The target is a DNA polymerase beta domain protein region from Desulforamulus: MDQLPVNITQALEAFCQELRLKLPDNIVEMRLFGSVAKGLAAPDSDIDVLIVLKNKNELAKEIILDTQVEINLKYNVFISIVLKSQNEFTYPIFRQSLFFRNLQEEGVRL

The starting binder is a 118-residue nanobody: QVQLQESGGGLVQAGGSLRLSCAASGSSISDYGTGWYRQAPGKEREFVAAILRSGRTTYADSVKGRFTISRDNAKNTVYLQMNSLKPEDTAVYYCAVGTAASPRPRYWGQGTQVTVSS

The two are predicted to dock like this:
């Protein structure tokens, strides 16, 4: 099992901690996906994160984007976000998608 | 596309102050988060401070209380006010910008040298 680069690990921990503090009771789930979730990360790999919110409102979007840029600058990483509402995440057409199947097989809950 | 120019470095005695500037062209600095970084000889580049689009700021522990980052949108410039300087602050200082849409920073200028003598 390969270890993740230190900057990626630190960035993920900080990102998740900040978002749970800033968006209490609005985060349904956060999952890592893509190359980092598959253990194929290099120090310059993108960090792909799915965030599912109860309410996908403009304030929540602004908080997420602001925190994303903060963490990217502080840890020299690139977090890339896929943002879904709880309703969107439960749509049958989405749950039948290849993206969702890959998320189920390879995604890491954060 | 944004271009960045650092300035304001120099030689200063310990306990002194300097203000660094990161002037942007090609785009409005208000559309970006902007960070300051530094690199001493033989060491890795380290984070110093950042100011986000929202105006919120964050600092490395080693500079909290001594350094202040700010932004002047009219001059399209981000500043780093460095007070109570120590010899350990000696480094080349770089600025860089980021957005959620730009995957890498990362335009680094040539940097500006800060030298703090005892």
């Amino acid at each position: 099992m390969d270890q993740l680069p230190v900057n990626i690990t630190q960035a993920l921990e900080a990102f998740c901690q900040e978002l749970r503090l800033k968006l209490p009771d609005n985060i349904v789930e956060m999952r890592l996906f893509g190359s980092v979730a598959k253990g194929l990360a290099a120090p310059d790999s993108d960090i792909d994160v799915l965030i599912v919110l109860k309410n996908k409102n403009e304030l929540a979007k602004e908080i997420i984007l602001d925190t994303q840029v903060e963490i990217n600058l502080k840890y020299n990483v690139f977090i890339s976000i896929v943002l879904k509402s709880q309703n969107e995440f439960t749509y049958p057409i989405f749950r039948q998608s290849l993206f969702f199947r890959n998320l189920q097989e390879e995604g890491v809950r954060l | 596309q944004v271009q960045l120019q650092e300035s304001g470095g120099g030689l200063v005695q310990a306990g002194g102050s300097l203000r660094l500037s990161c002037a942007a062209s090609g785009s409005s600095i208000s559309d970006y988060g902007t960070g300051w970084y530094r690199q001493a000889p033989g060491k890795e580049r380290e984070f110093v401070a950042a100011i986000l689009r929202s105006g919120r700021t964050t600092y490395a522990d080693s500079v909290k209380g001594r350094f202040t980052i700010s932004r002047d949108n009219a001059k399209n410039t981000v500043y780093l006010q460095m007070n109570s300087l120590k010899p350990e602050d000696t480094a080349v200082y770089y600025c860089a910008v980021g957005t959620a849409a730009s995957p890498r920073p990362r335009y680094w200028g040539q940097g500006t040298q800060v030298t703090v003598s005892s």

The site is a helical stretch of the target, L65 to K74, with nearby loops. Numbering runs sequentially along each chain, with no antibody scheme. The binder's framework residues Y37 and F47 lie against target L73 and K74, while its CDR2 residues L52, S54 and R56 gather around the acidic D66 and E70. From CDR3, A100, P103, R104 and R106 reach target L65, F78, D44 and N76, respectively.

Every complex here is a computed model, and every binding outcome a prediction rather than a measurement. Each mutant carries replacements in the binder and is compared with the incumbent, the best design so far.

S102Q+P103I weakens predicted binding. In the starting design, these CDR3 residues face target F78, the serine grazing it and the proline resting against it. The mutant cannot be placed with confidence, so its contacts are unknown, though losing proline's rigid ring may loosen the loop.

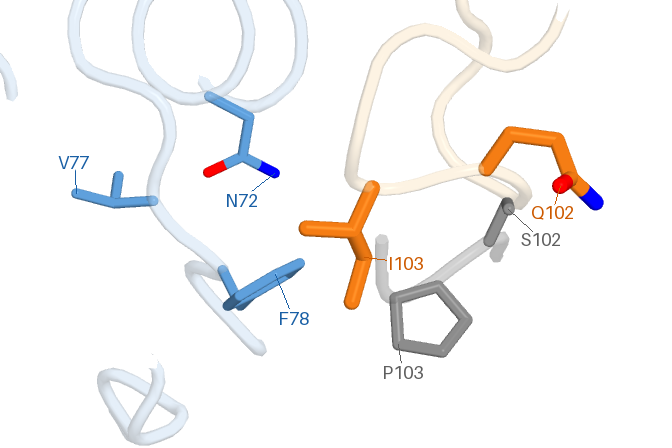
S102Q+P103I near target N72, V77 and F78, with old side chains gray, new ones orange and target residues blue. In every panel, a dashed line is a polar contact in that particular model; the text follows the consensus of the predictions, so the two can differ.

With G98L+S102G, predicted binding is weaker. The binder's G98 sits just within reach of target V69 and L73, which might seem to suit a leucine, while glycine at 102 removes the small side chain near F78. No reliable pose emerges to show which replacement is responsible.

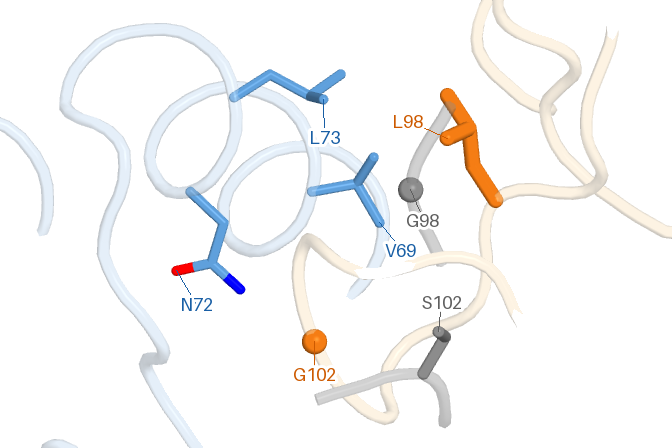
G98L+S102G beside target V69, N72 and L73.

A100G+P103G gives weaker predicted binding. It strips away the methyl group resting on target L65 and the ring resting on F78. The pose is uncertain, but two glycines plausibly leave CDR3 with less nonpolar surface and more freedom to move.

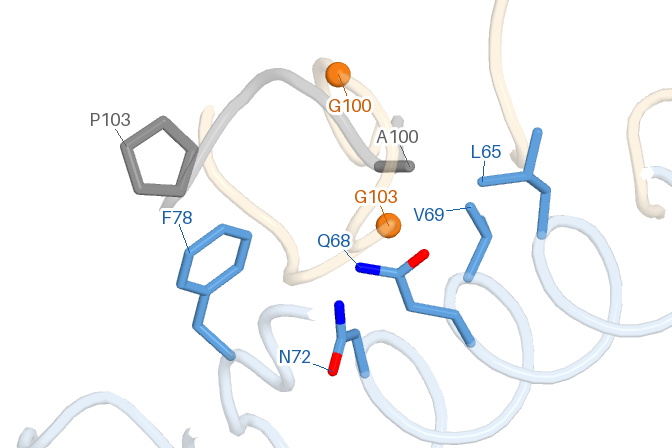
A100G+P103G laid onto the earlier pose, near target L65, Q68 and F78.

For S54A+A100S, the prediction is weaker binding, with no trustworthy pose. Alanine lacks the hydroxyl that binder S54 uses to hydrogen-bond to target D66, and serine at 100 brings a polar group to the greasy L65. Either mismatch could matter.

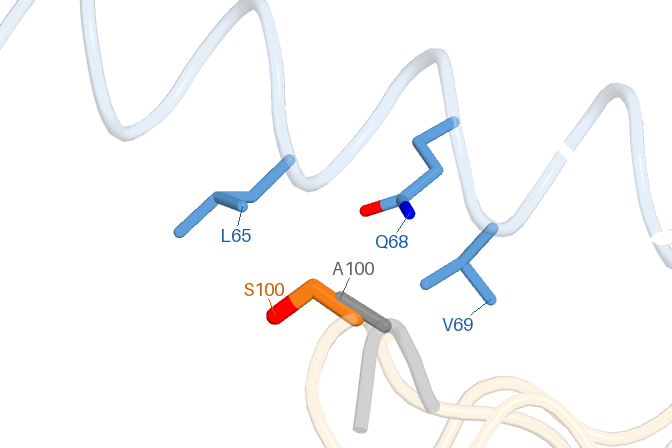
The A100S replacement near target L65, Q68 and V69.

G98Q+R104Y strengthens predicted binding and becomes the incumbent. Where glycine hardly reached the helix, Q98 lies against target V69, N72 and L73. Position 104 gives up arginine's hydrogen bond to the target's D44 backbone, and the tyrosine settles against S80. Filling the space at 98 is an appealing explanation, but the two replacements are not separated here.

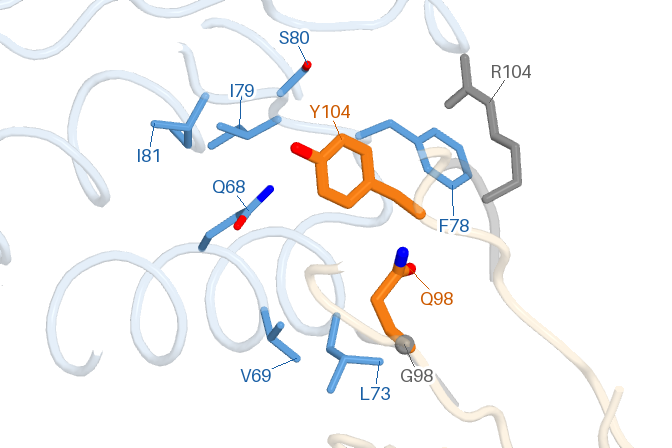
G98Q+R104Y near target V69, L73, F78 and S80, with the old binder laid onto the new pose.

G33F+A100Q makes predicted binding much weaker. The binder's G33, in CDR1, skims target V69 and L73, and A100 sits against L65. Both replacements add considerable bulk facing the helix, so crowding is a reasonable guess, though the model finds no dependable arrangement.

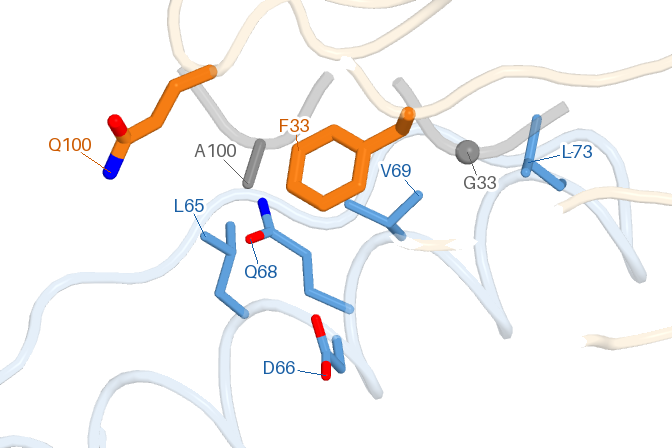
G33F+A100Q facing target L65, V69 and L73.

Predicted binding is stronger with T99R+R106Y, which takes over as incumbent. Position 99 only brushes target V69 either way. At 106, tyrosine keeps the hydrogen bonds that the incumbent's arginine makes to the backbone of target N72 and V77, loses the one to N76, and extends its packing from F78 to N72, L73 and N76. The binder's Q98 also gains a hydrogen bond to N72, although it and Y37 lose packing against L73. The broad ring may suit this partly polar surface.

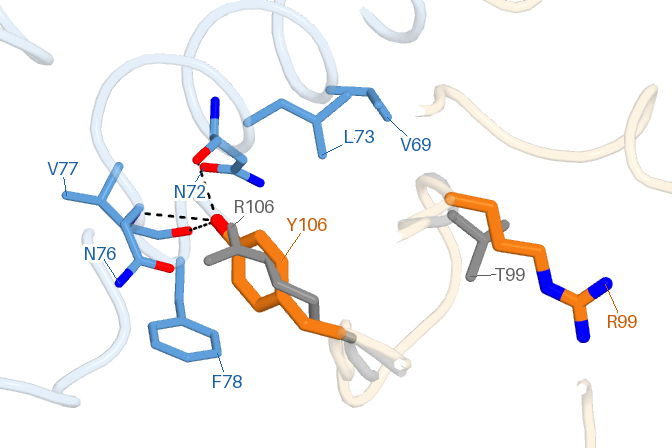
T99R+R106Y with target V69, N72, L73, N76 and F78.

Q98S+Y106L is predicted to bind much more weakly, and its pose is unresolved. Serine is probably too short to reproduce glutamine's hold on target N72, and leucine's side chain cannot make tyrosine's hydrogen bonds to the N72 and V77 backbone. Both positions that grip N72 change at once.

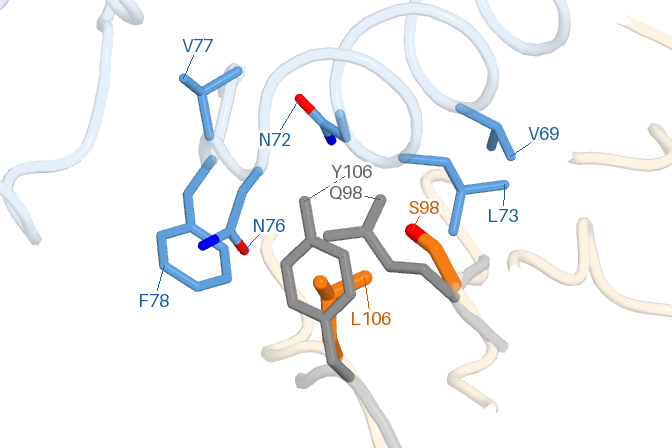
Q98S+Y106L around target N72, V77 and F78.

S54L+R56K sharply weakens predicted binding. The binder's S54 hydrogen-bonds to target D66 through both side chain and backbone, whereas leucine scarcely contacts it. Arginine at 56 forms salt bridges with D66 and E70, but lysine keeps only E70 and remains near the like-charged target K22. Binder L52 also slips off D66. New packing on target L73 apparently cannot make up for releasing the aspartate.

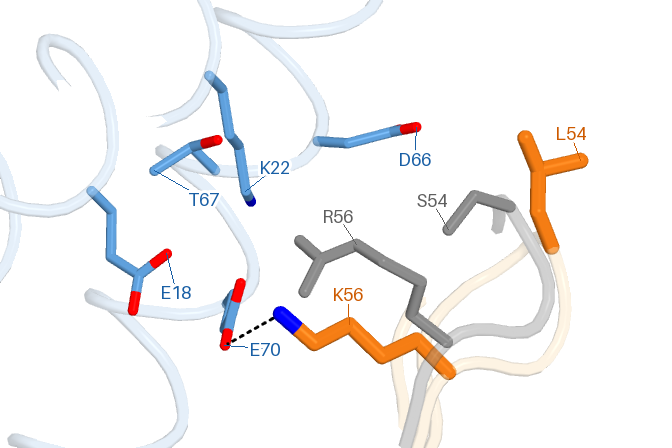
S54L+R56K near target K22, D66 and E70.

With Q98R+Y106M, predicted binding is much weaker. Arginine at 98 takes over the hydrogen bonds to the target's N72 and V77 backbone and lies against N72 and F78, while methionine at 106 packs only against L73. Elsewhere, binder F47 loses L73, and S54 and Y104 each lose a hydrogen bond. The long arginine may win its contacts at the expense of the wider fit.

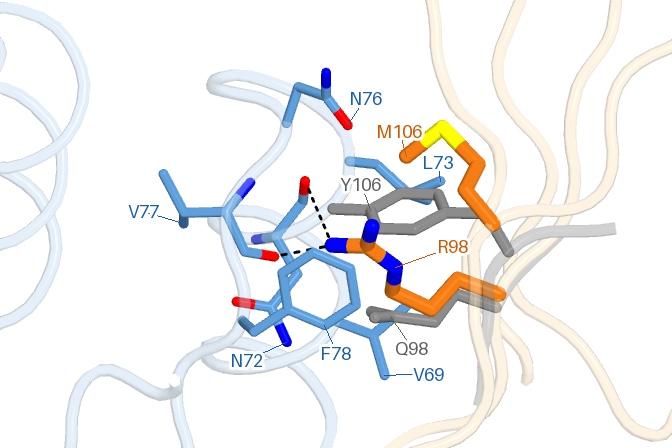
Q98R+Y106M beside target N72, L73, V77 and F78.

Q98T+Y104S leaves predicted binding about the same, so the incumbent stays. Threonine trades the hydrogen bond to target N72 for packing against L73. Serine at 104 bonds to the target's I79 backbone in place of tyrosine's hydrogen bond and packing at S80. The exchanges may balance out, suggesting that neither Q98 nor Y104 is indispensable.

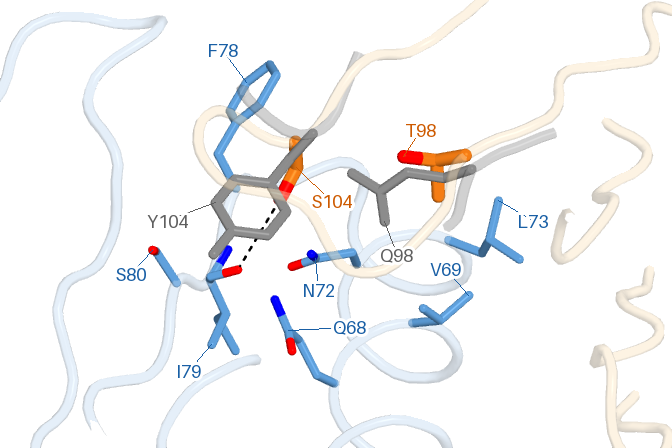
Q98T+Y104S near target N72, L73, I79 and S80.

Y104R+Y106M brings stronger predicted binding and is the new incumbent. The restored R104 leaves target S80 to hydrogen-bond to the D44 backbone, form a salt bridge with D46 and lie against F78. M106 gives up tyrosine's hydrogen bonds and packs only against F78, while the backbone of binder A100 gains a hydrogen bond to target Q68. The charge pairing may drive the gain. Methionine fared poorly alongside R98, so its value may depend on its neighbors.

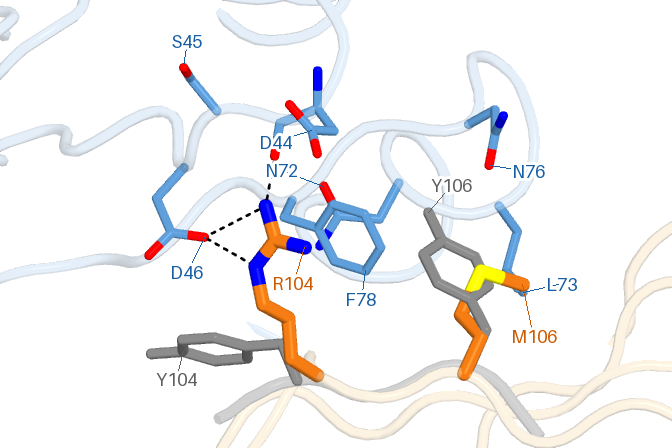
Y104R+Y106M with target D44, D46, N72 and F78.

P103I+R104V yields much weaker predicted binding and no credible pose. In the incumbent, P103 only skirts target Q68, N72 and F78 to S80, so its role may be to shape the loop. Valine at 104 has neither the reach nor the charge for arginine's bonds to target D44 and D46.

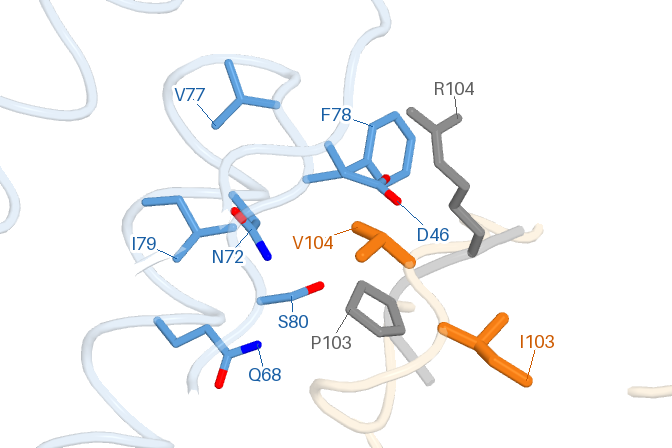
P103I+R104V laid onto the earlier pose, near target D46, F78 and S80.

For L52I+R99T, predicted binding is weaker. Isoleucine covers the same target residues as leucine, D66, V69 and E70, and position 99 still only grazes V69, so the direct contacts explain little. A few contacts form elsewhere, but binder R56 loses its salt bridge to D66 and S54 its backbone hydrogen bond. Isoleucine's branching close to the backbone may nudge CDR2 out of position.

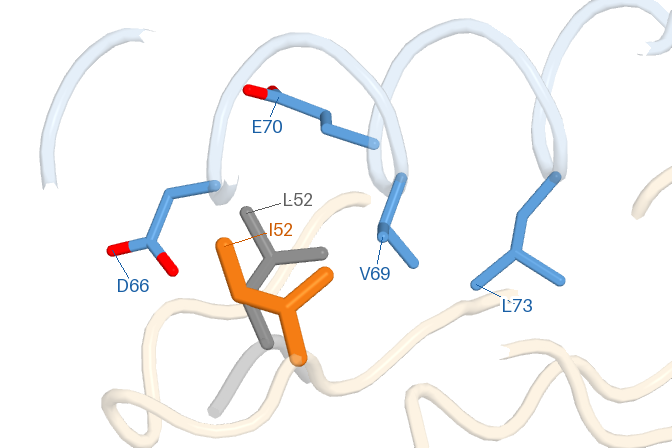
The L52I replacement against target D66, V69 and E70.

L52A+A100V leaves predicted binding far weaker. Alanine at 52 abandons leucine's packing across target D66, V69 and E70, keeping just a faint contact with D66, and binder S54 again loses its backbone hydrogen bond. Valine at 100 retains target L65 and Q68 and adds V69, so the gap at 52 is the likelier cause.

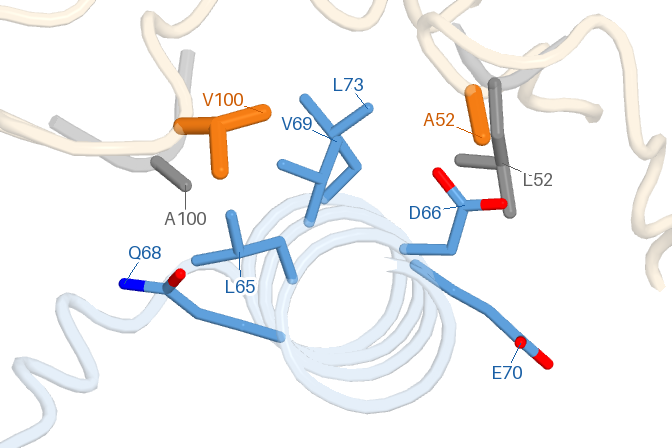
L52A+A100V along target L65, D66, V69 and E70.

G33M+T34Y produces much weaker predicted binding. The original CDR1 residues lightly touch the helix, G33 at target V69 and L73 and T34 at L73. The mutant's placement is uncertain, but both attempts to enlarge position 33 are consistent with a shortage of room.

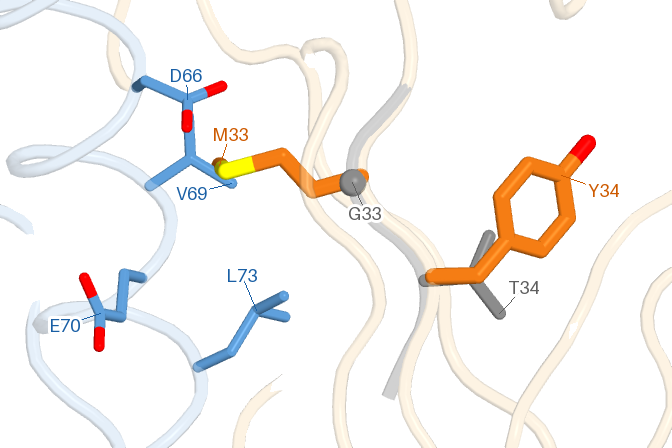
G33M+T34Y laid onto the earlier pose, near target V69, E70 and L73.

The best design overall is the Y104R+Y106M mutant, which differs from the start by G98Q+T99R+R106M. Its modeled interface is confident, and its predicted binding is far stronger than the starting design's.

Its sequence is: QVQLQESGGGLVQAGGSLRLSCAASGSSISDYGTGWYRQAPGKEREFVAAILRSGRTTYADSVKGRFTISRDNAKNTVYLQMNSLKPEDTAVYYCAVQRAASPRPMYWGQGTQVTVSS

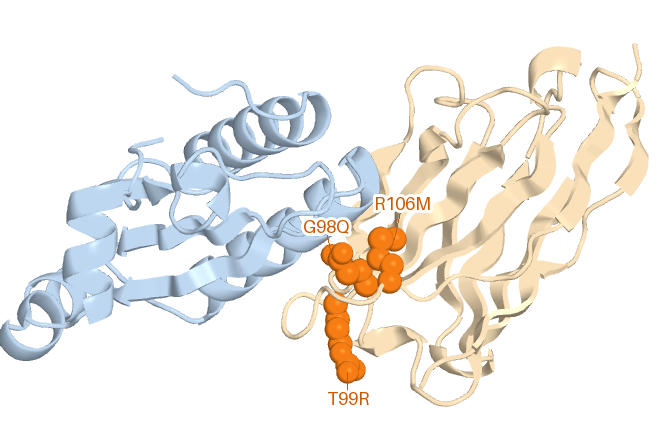
The final complex, with the target pale blue, the binder pale orange and side chains that differ from the start as orange spheres.

The predictions favor a binder that holds the target's D66 and E70 with a close-fitting CDR2: leucine at 52 for packing, serine at 54 for hydrogen bonds and arginine at 56 to bridge both acids. The aromatic framework residues Y37 and F47 meet target L73 and K74. In CDR3, the favored combination is glutamine at 98 for target N72, a small nonpolar residue at 100 for L65, arginine at 104 for D44 and D46, and methionine at 106 for F78. Positions 98, 104 and 106 accept alternatives in some combinations and are best considered together.

The changes to avoid, on these predictions, are added bulk around binder position 33, loss of the proline at 103, and anything that loosens CDR2's grip on target D66. Since every mutant pairs two replacements, these preferences remain inferences about the individual positions.